Biochemist: The target is a putative tail fiber assembly protein from Enterobacterales, possibly just one domain of it: MVRSQKCELMKTPFTSAQWQQQAGYEKQHLMGVAKEHIASLQYAVDLKMATDEEQAALAEWKKYCVLLNRVDCSAAPDIQWPELPS

The starting nanobody, numbered sequentially along its chain, is: QVQLVESGGALVQPGGSLRLSCAASGFTSKILSTRWYRQAPGKEREWVAGMGYFLNLISYEDSVKGRFTISRDDARNTVYLQMNSLKPEDTAVYYCNVLSDGNYWGQGTQVTVSS

Predicted complex (target, then binder):
């Protein structure tokens, strides 16, 4: 059985670890955006001021957070980020 | 409204060069990364090149290393893909992908390398 050889790349500035760190930052940023949308919509629901559209948007943003949390940063730089709720 | 417009795709002979552009407009949040993808007929979309802005990273898929160069012009809010030494295997629709407050895609631009 032949194992994959690890290729030592002289003068290569960017590693898998660096791309995973970049992706971690991106994921954290997108989670923050989503949490702010959820918090705003949750206030409207809690105060019984939410429109039907706002209630639907809350559900979509919560779903987006679930999908986003499941993103595997080890696939960086080729990551399939979920689409924003509309 | 956020908009990504790719341009520069054309028909070119093997060994030729093209420069693709991806003009971004309507972004109110910072751009975190940009990527170029391509999709040939009957094949899955594949990642070609990427630029990560947090750590200033650049990487390329193995088959395009040394031939393609990703770059950006922040004043024009535009990302480029310089493609040299083009081969028939590079024939595809090329897509720009931008990550900012969300994940955004352009409509694509057709590159055809024909001999």
């Amino acid at each position: 059985m032949v194992r994959s050889q690890k290729c030592e790349l002289m003068k290569t500035p960017f590693t898998s670890a660096q791309w995973q760190q970049q992706a971690g930052y991106e994921k954290q940023h997108l989670m923050g955006v989503a949490k702010e949308h959820i918090a705003s919509l949750q206030y409207a629901v809690d105060l019984k001021m939410a429109t039907d559209e706002e209630q639907a948007a809350l559900a979509e943003w919560k779903k987006y957070c679930v999908l986003l949390n499941r993103v595997d940063c080890s696939a960086a730089p080729d990551i399939q980020w979920p689409e924003l709720p509309s | 409204q956020v908009q990504l417009v790719e341009s520069g795709g054309a028909l070119v002979q093997p060994g030729g060069s093209l420069r693709l552009s991806c003009a971004a407009s309507g972004f109110t949040s910072k751009i975190l990364s940009t990527r170029w993808y391509r999709q040939a007929p009957g094949k899955e979309r594949e990642w070609v090149a990427g630029m990560g802005y947090f750590l200033n990273l650049i990487s390329y898929e193995d088959s395009v290393k040394g031939r393609f160069t990703i770059s950006r012009d922040d004043a024009r809010n535009t990302v480029y893909l310089q493609m040299n030494s083009l081969k028939p295997e590079d024939t595809a629709v090329y897509y720009c992908n931008v990550l900012s407050d969300g994940n955004y895609w352009g409509q694509g631009t057709q590159v055809t390398v024909s001999s």

Structural biologist: All structures and outcomes here are computational predictions, with no experiment to confirm them.

Biochemist: What do D101->Q and N103->V in the binder's CDR3 do?

Structural biologist: The calculation disfavors them. Position 101 stays peripheral. Valine still rests against target W81 but lacks asparagine's hydrogen bond to its backbone, a possible cost that a new backbone bond from binder S100 to target H29 may not repay.

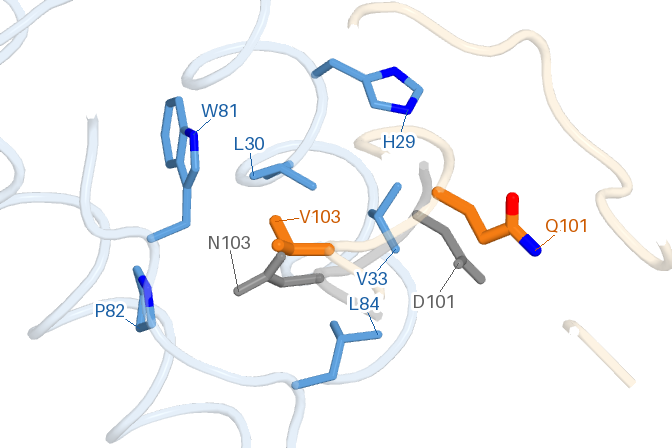
N103->V and D101->Q near target H29, W81 and L84, with old side chains gray, new ones orange and target residues blue. The close-ups each come from a single predicted structure, whose polar contacts are dashed; only those that persist from model to model count as bonds in the text.

Biochemist: Next, N56->K in CDR2, with L99->Y and G102->R in CDR3?

Structural biologist: Strongly disfavored, with no reliable placement of the binder. Positions 56 and 102 were marginal, but L99 sat against target E26, L30 and W81, where tyrosine may be too large.

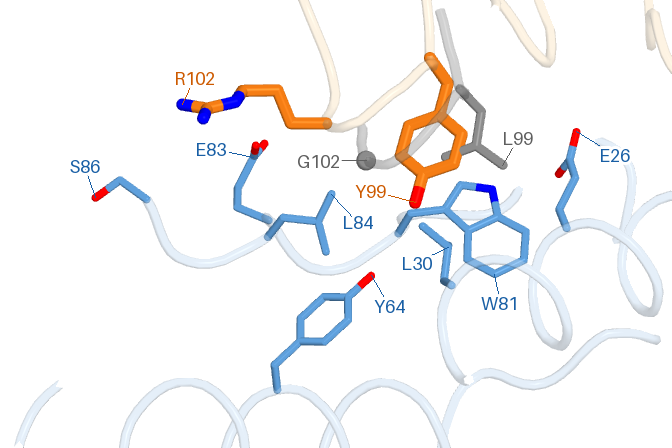
L99->Y and G102->R near target E26, L30, W81 and L84.

Biochemist: How about F54->V and L57->Y, both in CDR2?

Structural biologist: The calculation heavily disfavors the pair and finds no convincing complex. Binder F54 lay against target Y25, and L57 nestled among target F14, Q18, W19 and Q22. Shrinking one and enlarging the other could spoil that fit.

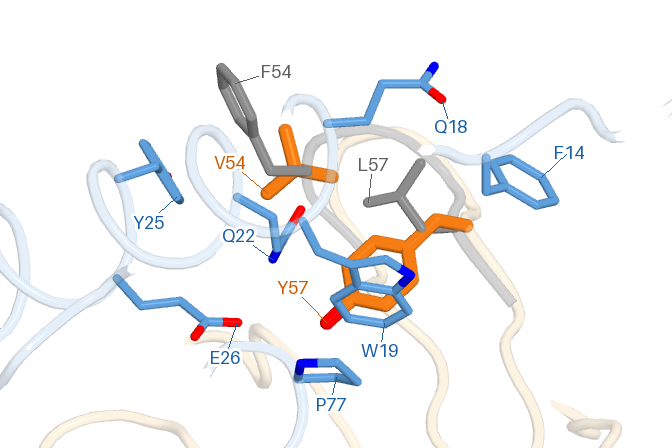
L57->Y and F54->V overlaid on the earlier pose, near target W19, Q22 and Y25.

Biochemist: And D101->N with G102->F in CDR3?

Structural biologist: Also strongly disfavored, leaving the binding mode uncertain. Both original residues only grazed target L30 and L84, so lost contacts explain little. The loop may need glycine's flexibility.

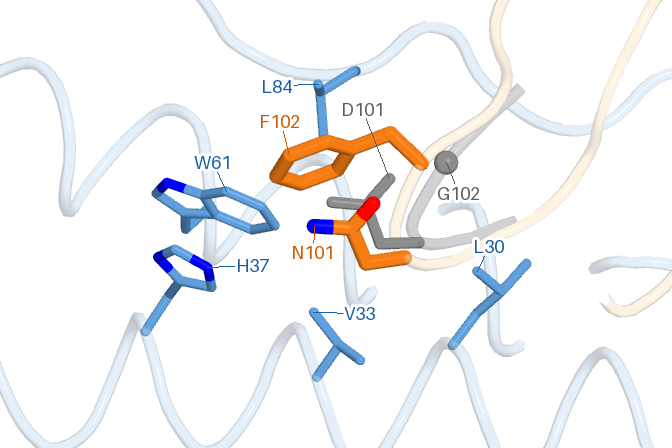
G102->F and D101->N near target L30, V33 and L84.

Biochemist: What happens with L57->P and I58->T in CDR2?

Structural biologist: They are disfavored. The binder shifts, proline meets target E36 instead of the W19 patch, and position 58 loses its faint contact. Hydrogen bonds from binder S59 to target W19 and binder N103 to target W81 disappear. Proline may distort the backbone here.

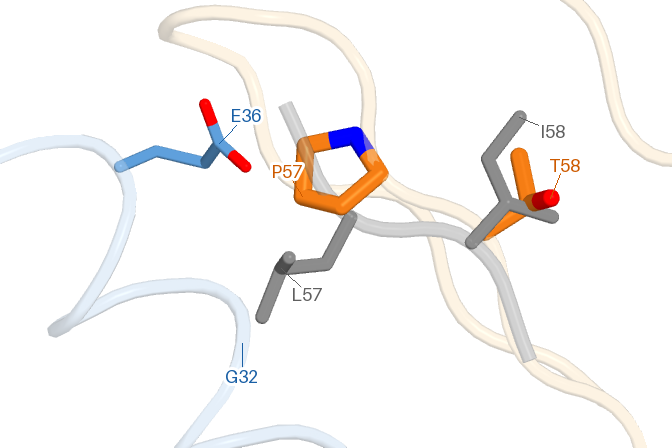
L57->P and I58->T near target G32 and E36, with the old binder overlaid on the new pose.

Biochemist: S59->Y in CDR2 and G102->W in CDR3?

Structural biologist: That round is sharply disfavored, and no dependable pose emerges. Binder S59 hydrogen-bonded to target W19 at close quarters. Both edits put large rings where tiny residues stood, so crowding is plausible.

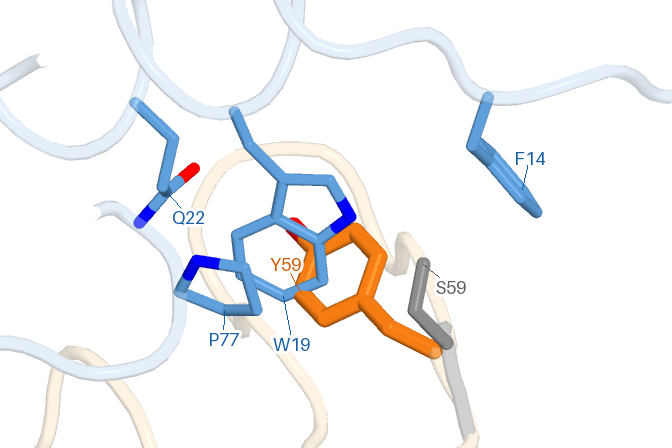
S59->Y overlaid on the earlier pose, near target F14, W19 and P77.

Biochemist: What about L55->E and L57->R in CDR2?

Structural biologist: The calculation strongly disfavors them and cannot place the binder reliably. These leucines covered the target helix around Q18, W19, Q21 and Q22. Burying charges against those neutral residues would probably be costly.

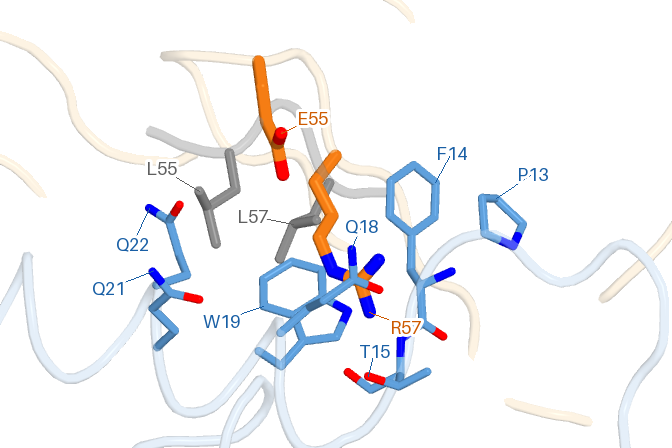
L57->R and L55->E overlaid on the earlier pose, near target Q18, W19 and Q22.

Biochemist: Then G50->L and S59->K in CDR2, plus N103->D in CDR3?

Structural biologist: Heavily disfavored, without a credible complex. Binder G50 and S59 both bordered target W19, where longer side chains may not fit. Aspartate also lacks the side-chain donor with which binder N103 could bond to target W81's backbone.

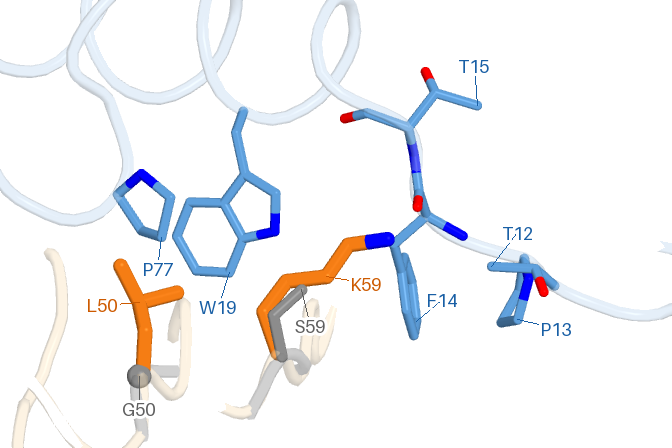
S59->K and G50->L overlaid on the earlier pose, near target F14, W19 and P77.

Biochemist: How do K30->E in CDR1 and D101->E in CDR3 fare?

Structural biologist: The calculation favors them, making this the current lead. Position 30 gives up a glancing contact with target H29, E101 stays at the rim, and binder F54 now also leans on target Q22. These small changes don't clearly explain the gain.

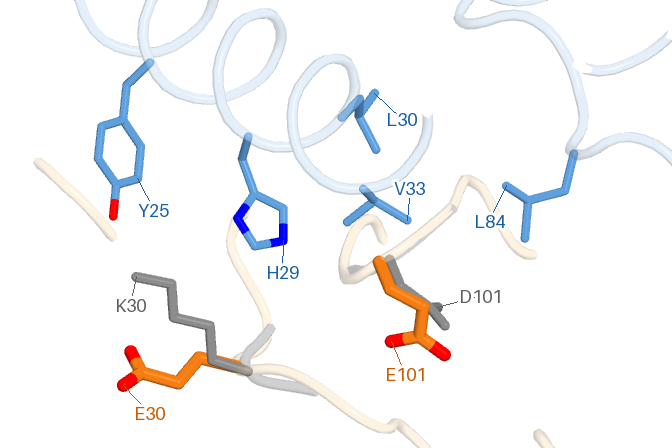
D101->E and K30->E near target H29, L30, V33 and L84.

Biochemist: From there, R35->H in CDR1, F54->Y in CDR2 and L99->V in CDR3?

Structural biologist: Favored, and all three carry forward. Position 35 trades a salt bridge with target E26 and a hydrogen bond to target P77's backbone for contact with target W19. Tyrosine preserves phenylalanine's contacts with target Q22 and Y25, while valine keeps target E26 and L30 but no longer reaches W81. No single edit can take credit, but the salt bridge appears dispensable in this combination.

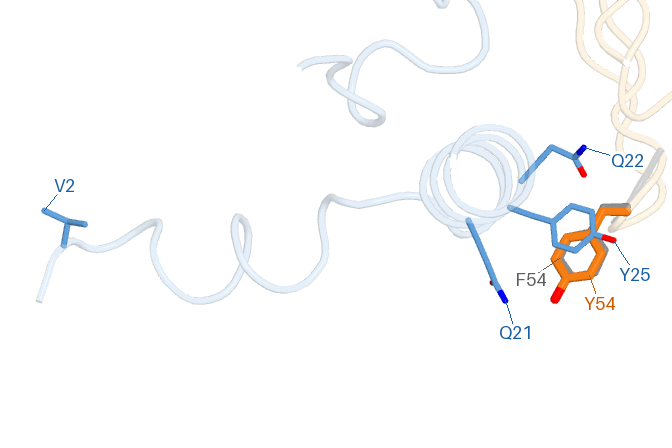
F54->Y near target Q21, Q22 and Y25.

Biochemist: What of L32->F in CDR1 with V99->L in CDR3?

Structural biologist: The calculation strongly disfavors this pair. Leucine regains target W81, and CDR2 adds contacts. Phenylalanine, however, keeps target Q22 and H29 while losing Y25 and E26. Since earlier leads tolerated L99, I suspect the rigid ring at 32 fits poorly.

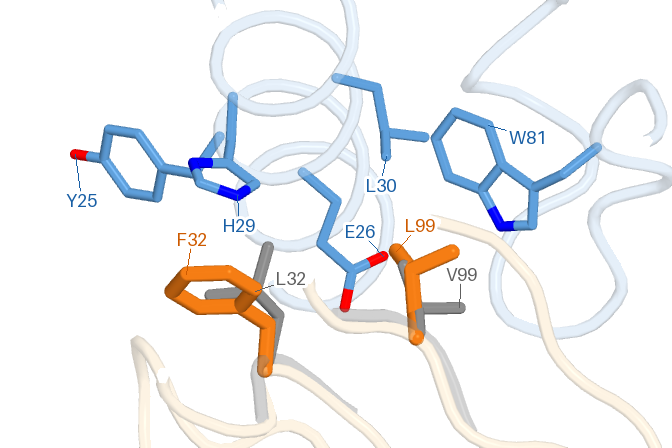
L32->F and V99->L near target Y25, E26, H29 and W81.

Biochemist: And S29->H in CDR1 with N103->S in CDR3?

Structural biologist: These are favored and join the current lead. Binder position 29 swaps a hydrogen bond to the target's own H29 for packing against it. S103 still touches target W81 without the backbone bond, and binder S100 gains a backbone bond to target H29. Those CDR3 changes echo the first round, so losing asparagine's bond need not be decisive.

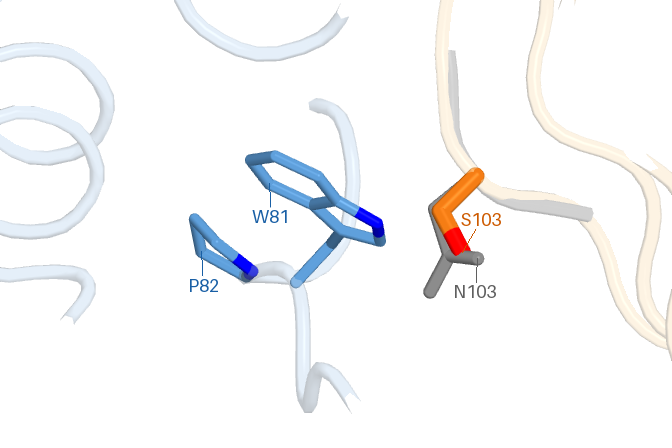
N103->S beside target W81 and P82.

Biochemist: Next, L32->H and H35->S in CDR1, with S103->V in CDR3?

Structural biologist: Strongly disfavored. Binder H32 hydrogen-bonds to target H29 but abandons Y25 and E26, as phenylalanine did. Serine loses target W19, while valine retains target W81. The binder shifts, and its residues 29 and 100 release target H29, so one new bond seems poor compensation.

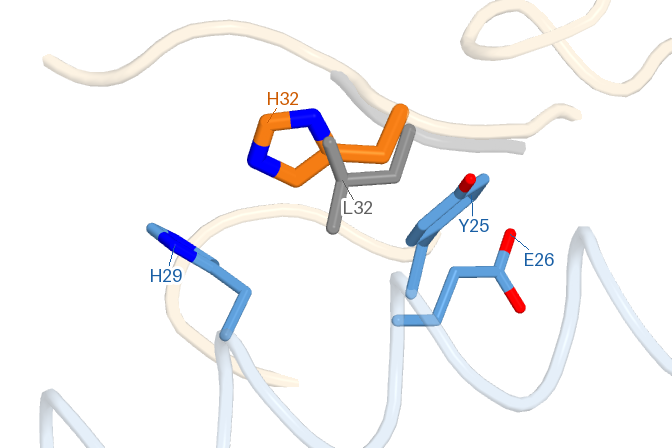
L32->H near target Y25, E26 and H29.

Biochemist: L55->G and L57->P in CDR2, alongside S103->P in CDR3?

Structural biologist: The calculation disfavors them by a wide margin, with no trustworthy pose. The leucine surfaces covering target Q18 through Q22 are stripped back, and the prolines could strain both loops, including the stretch beside target W81.

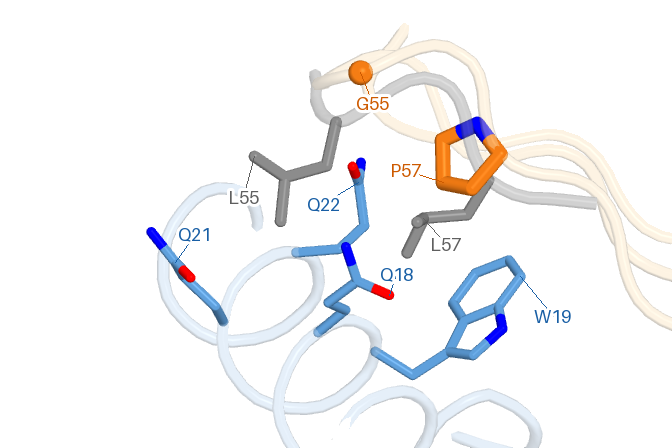
L57->P and L55->G overlaid on the earlier pose, near target Q18, W19 and Q22.

Biochemist: How about L32->R in CDR1 and L55->T in CDR2?

Structural biologist: Heavily disfavored, and the docking becomes uncertain. Both leucines made backbone hydrogen bonds to target Q22 while their side chains covered the helix. Arginine could in principle pair with target E26, but nonpolar fit may matter more, and threonine offers less of it too.

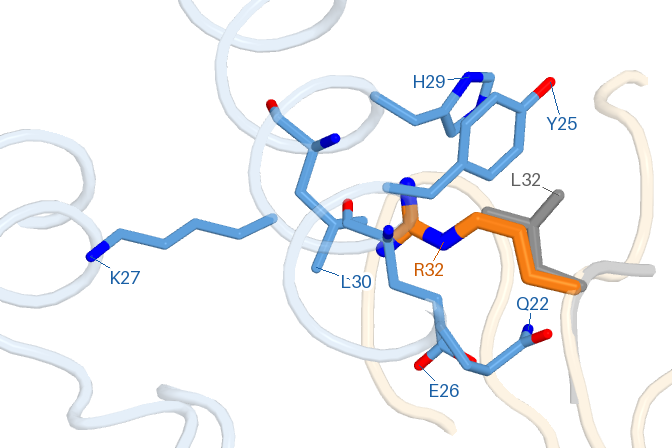
L32->R overlaid on the earlier pose, near target Q22, Y25, E26 and H29.

Biochemist: What do G50->A in CDR2 and S100->W in CDR3 bring?

Structural biologist: A design the calculation disfavors. Alanine contacts target W19 and P77, where glycine only brushed W19, and binder H35 trades target W19 for a bond to P77's backbone. Tryptophan merely skims target H29 and L30. Both the backbone bond from position 100 and binder H29's contact with target H29 vanish, which may outweigh the gains.

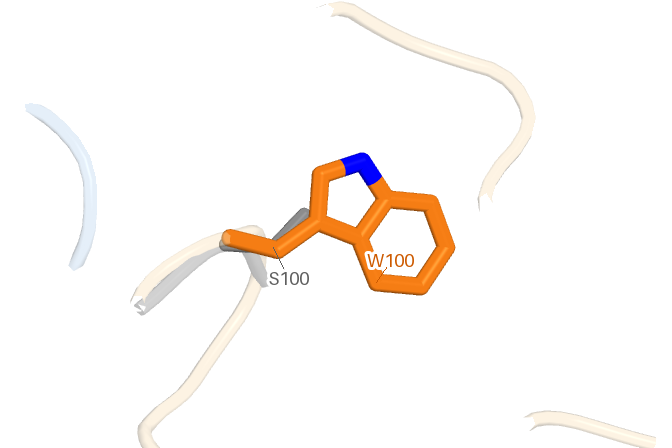
S100->W, with no target residue close enough to be drawn.

Biochemist: And L55->Y in CDR2 with S100->T in CDR3?

Structural biologist: They are strongly disfavored. Tyrosine keeps target Q21 and Q22 but loses Q18, and position 100 loses its backbone bond to target H29. The binder shifts, and its Y54 no longer presses on target Q22. Either edit could be responsible.

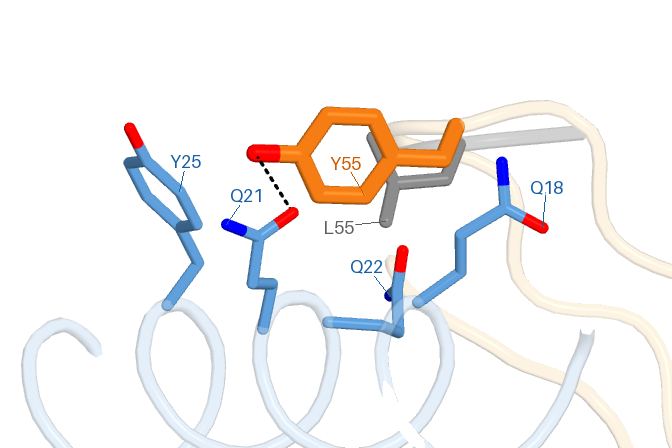
L55->Y near target Q18, Q21, Q22 and Y25.

Biochemist: Which design comes out best overall?

Structural biologist: The current lead, carrying S29->H, K30->E, R35->H, F54->Y, L99->V, D101->E and N103->S. The calculation strongly favors it over the start and models its interface confidently: QVQLVESGGALVQPGGSLRLSCAASGFTHEILSTHWYRQAPGKEREWVAGMGYYLNLISYEDSVKGRFTISRDDARNTVYLQMNSLKPEDTAVYYCNVVSEGSYWGQGTQVTVSS

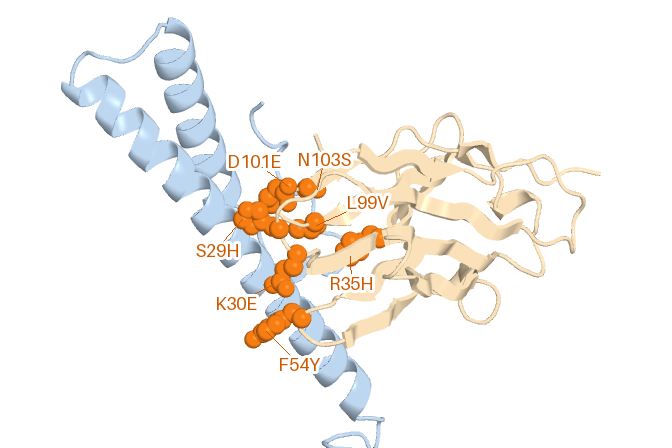
The whole final complex, target pale blue and binder pale orange, with side chains that differ from the start as orange spheres.

Biochemist: So what does this target want from a binder?

Structural biologist: The predictions favor close coverage of its helix from Q18 to H29, with the caveat that edits always came in groups. On the binder, that means leucines at 32, 55 and 57 and an aromatic ring at 54 against target Y25. The backbones of binder residues 32, 54 and 55 hydrogen-bond to target Q22.

Small serines suit binder positions 33, 59 and 100, bonding to target E26, W19 and H29 respectively. Binder histidines 29 and 35 rest against target H29 and W19, and a compact valine at 99 meets target E26. Along the target's loop, binder framework residues Y37 and W47 hold the P77 and D78 patch, while binder S103 and Y104 touch target W81 and L84.

The predictions argue against putting charges or rings in place of the three leucines, proline at 57, or bulky residues at 50, 59, 100 and 102. Added charge is accommodated at the rim, as with binder E30, while the center appears to need a snug, largely uncharged fit.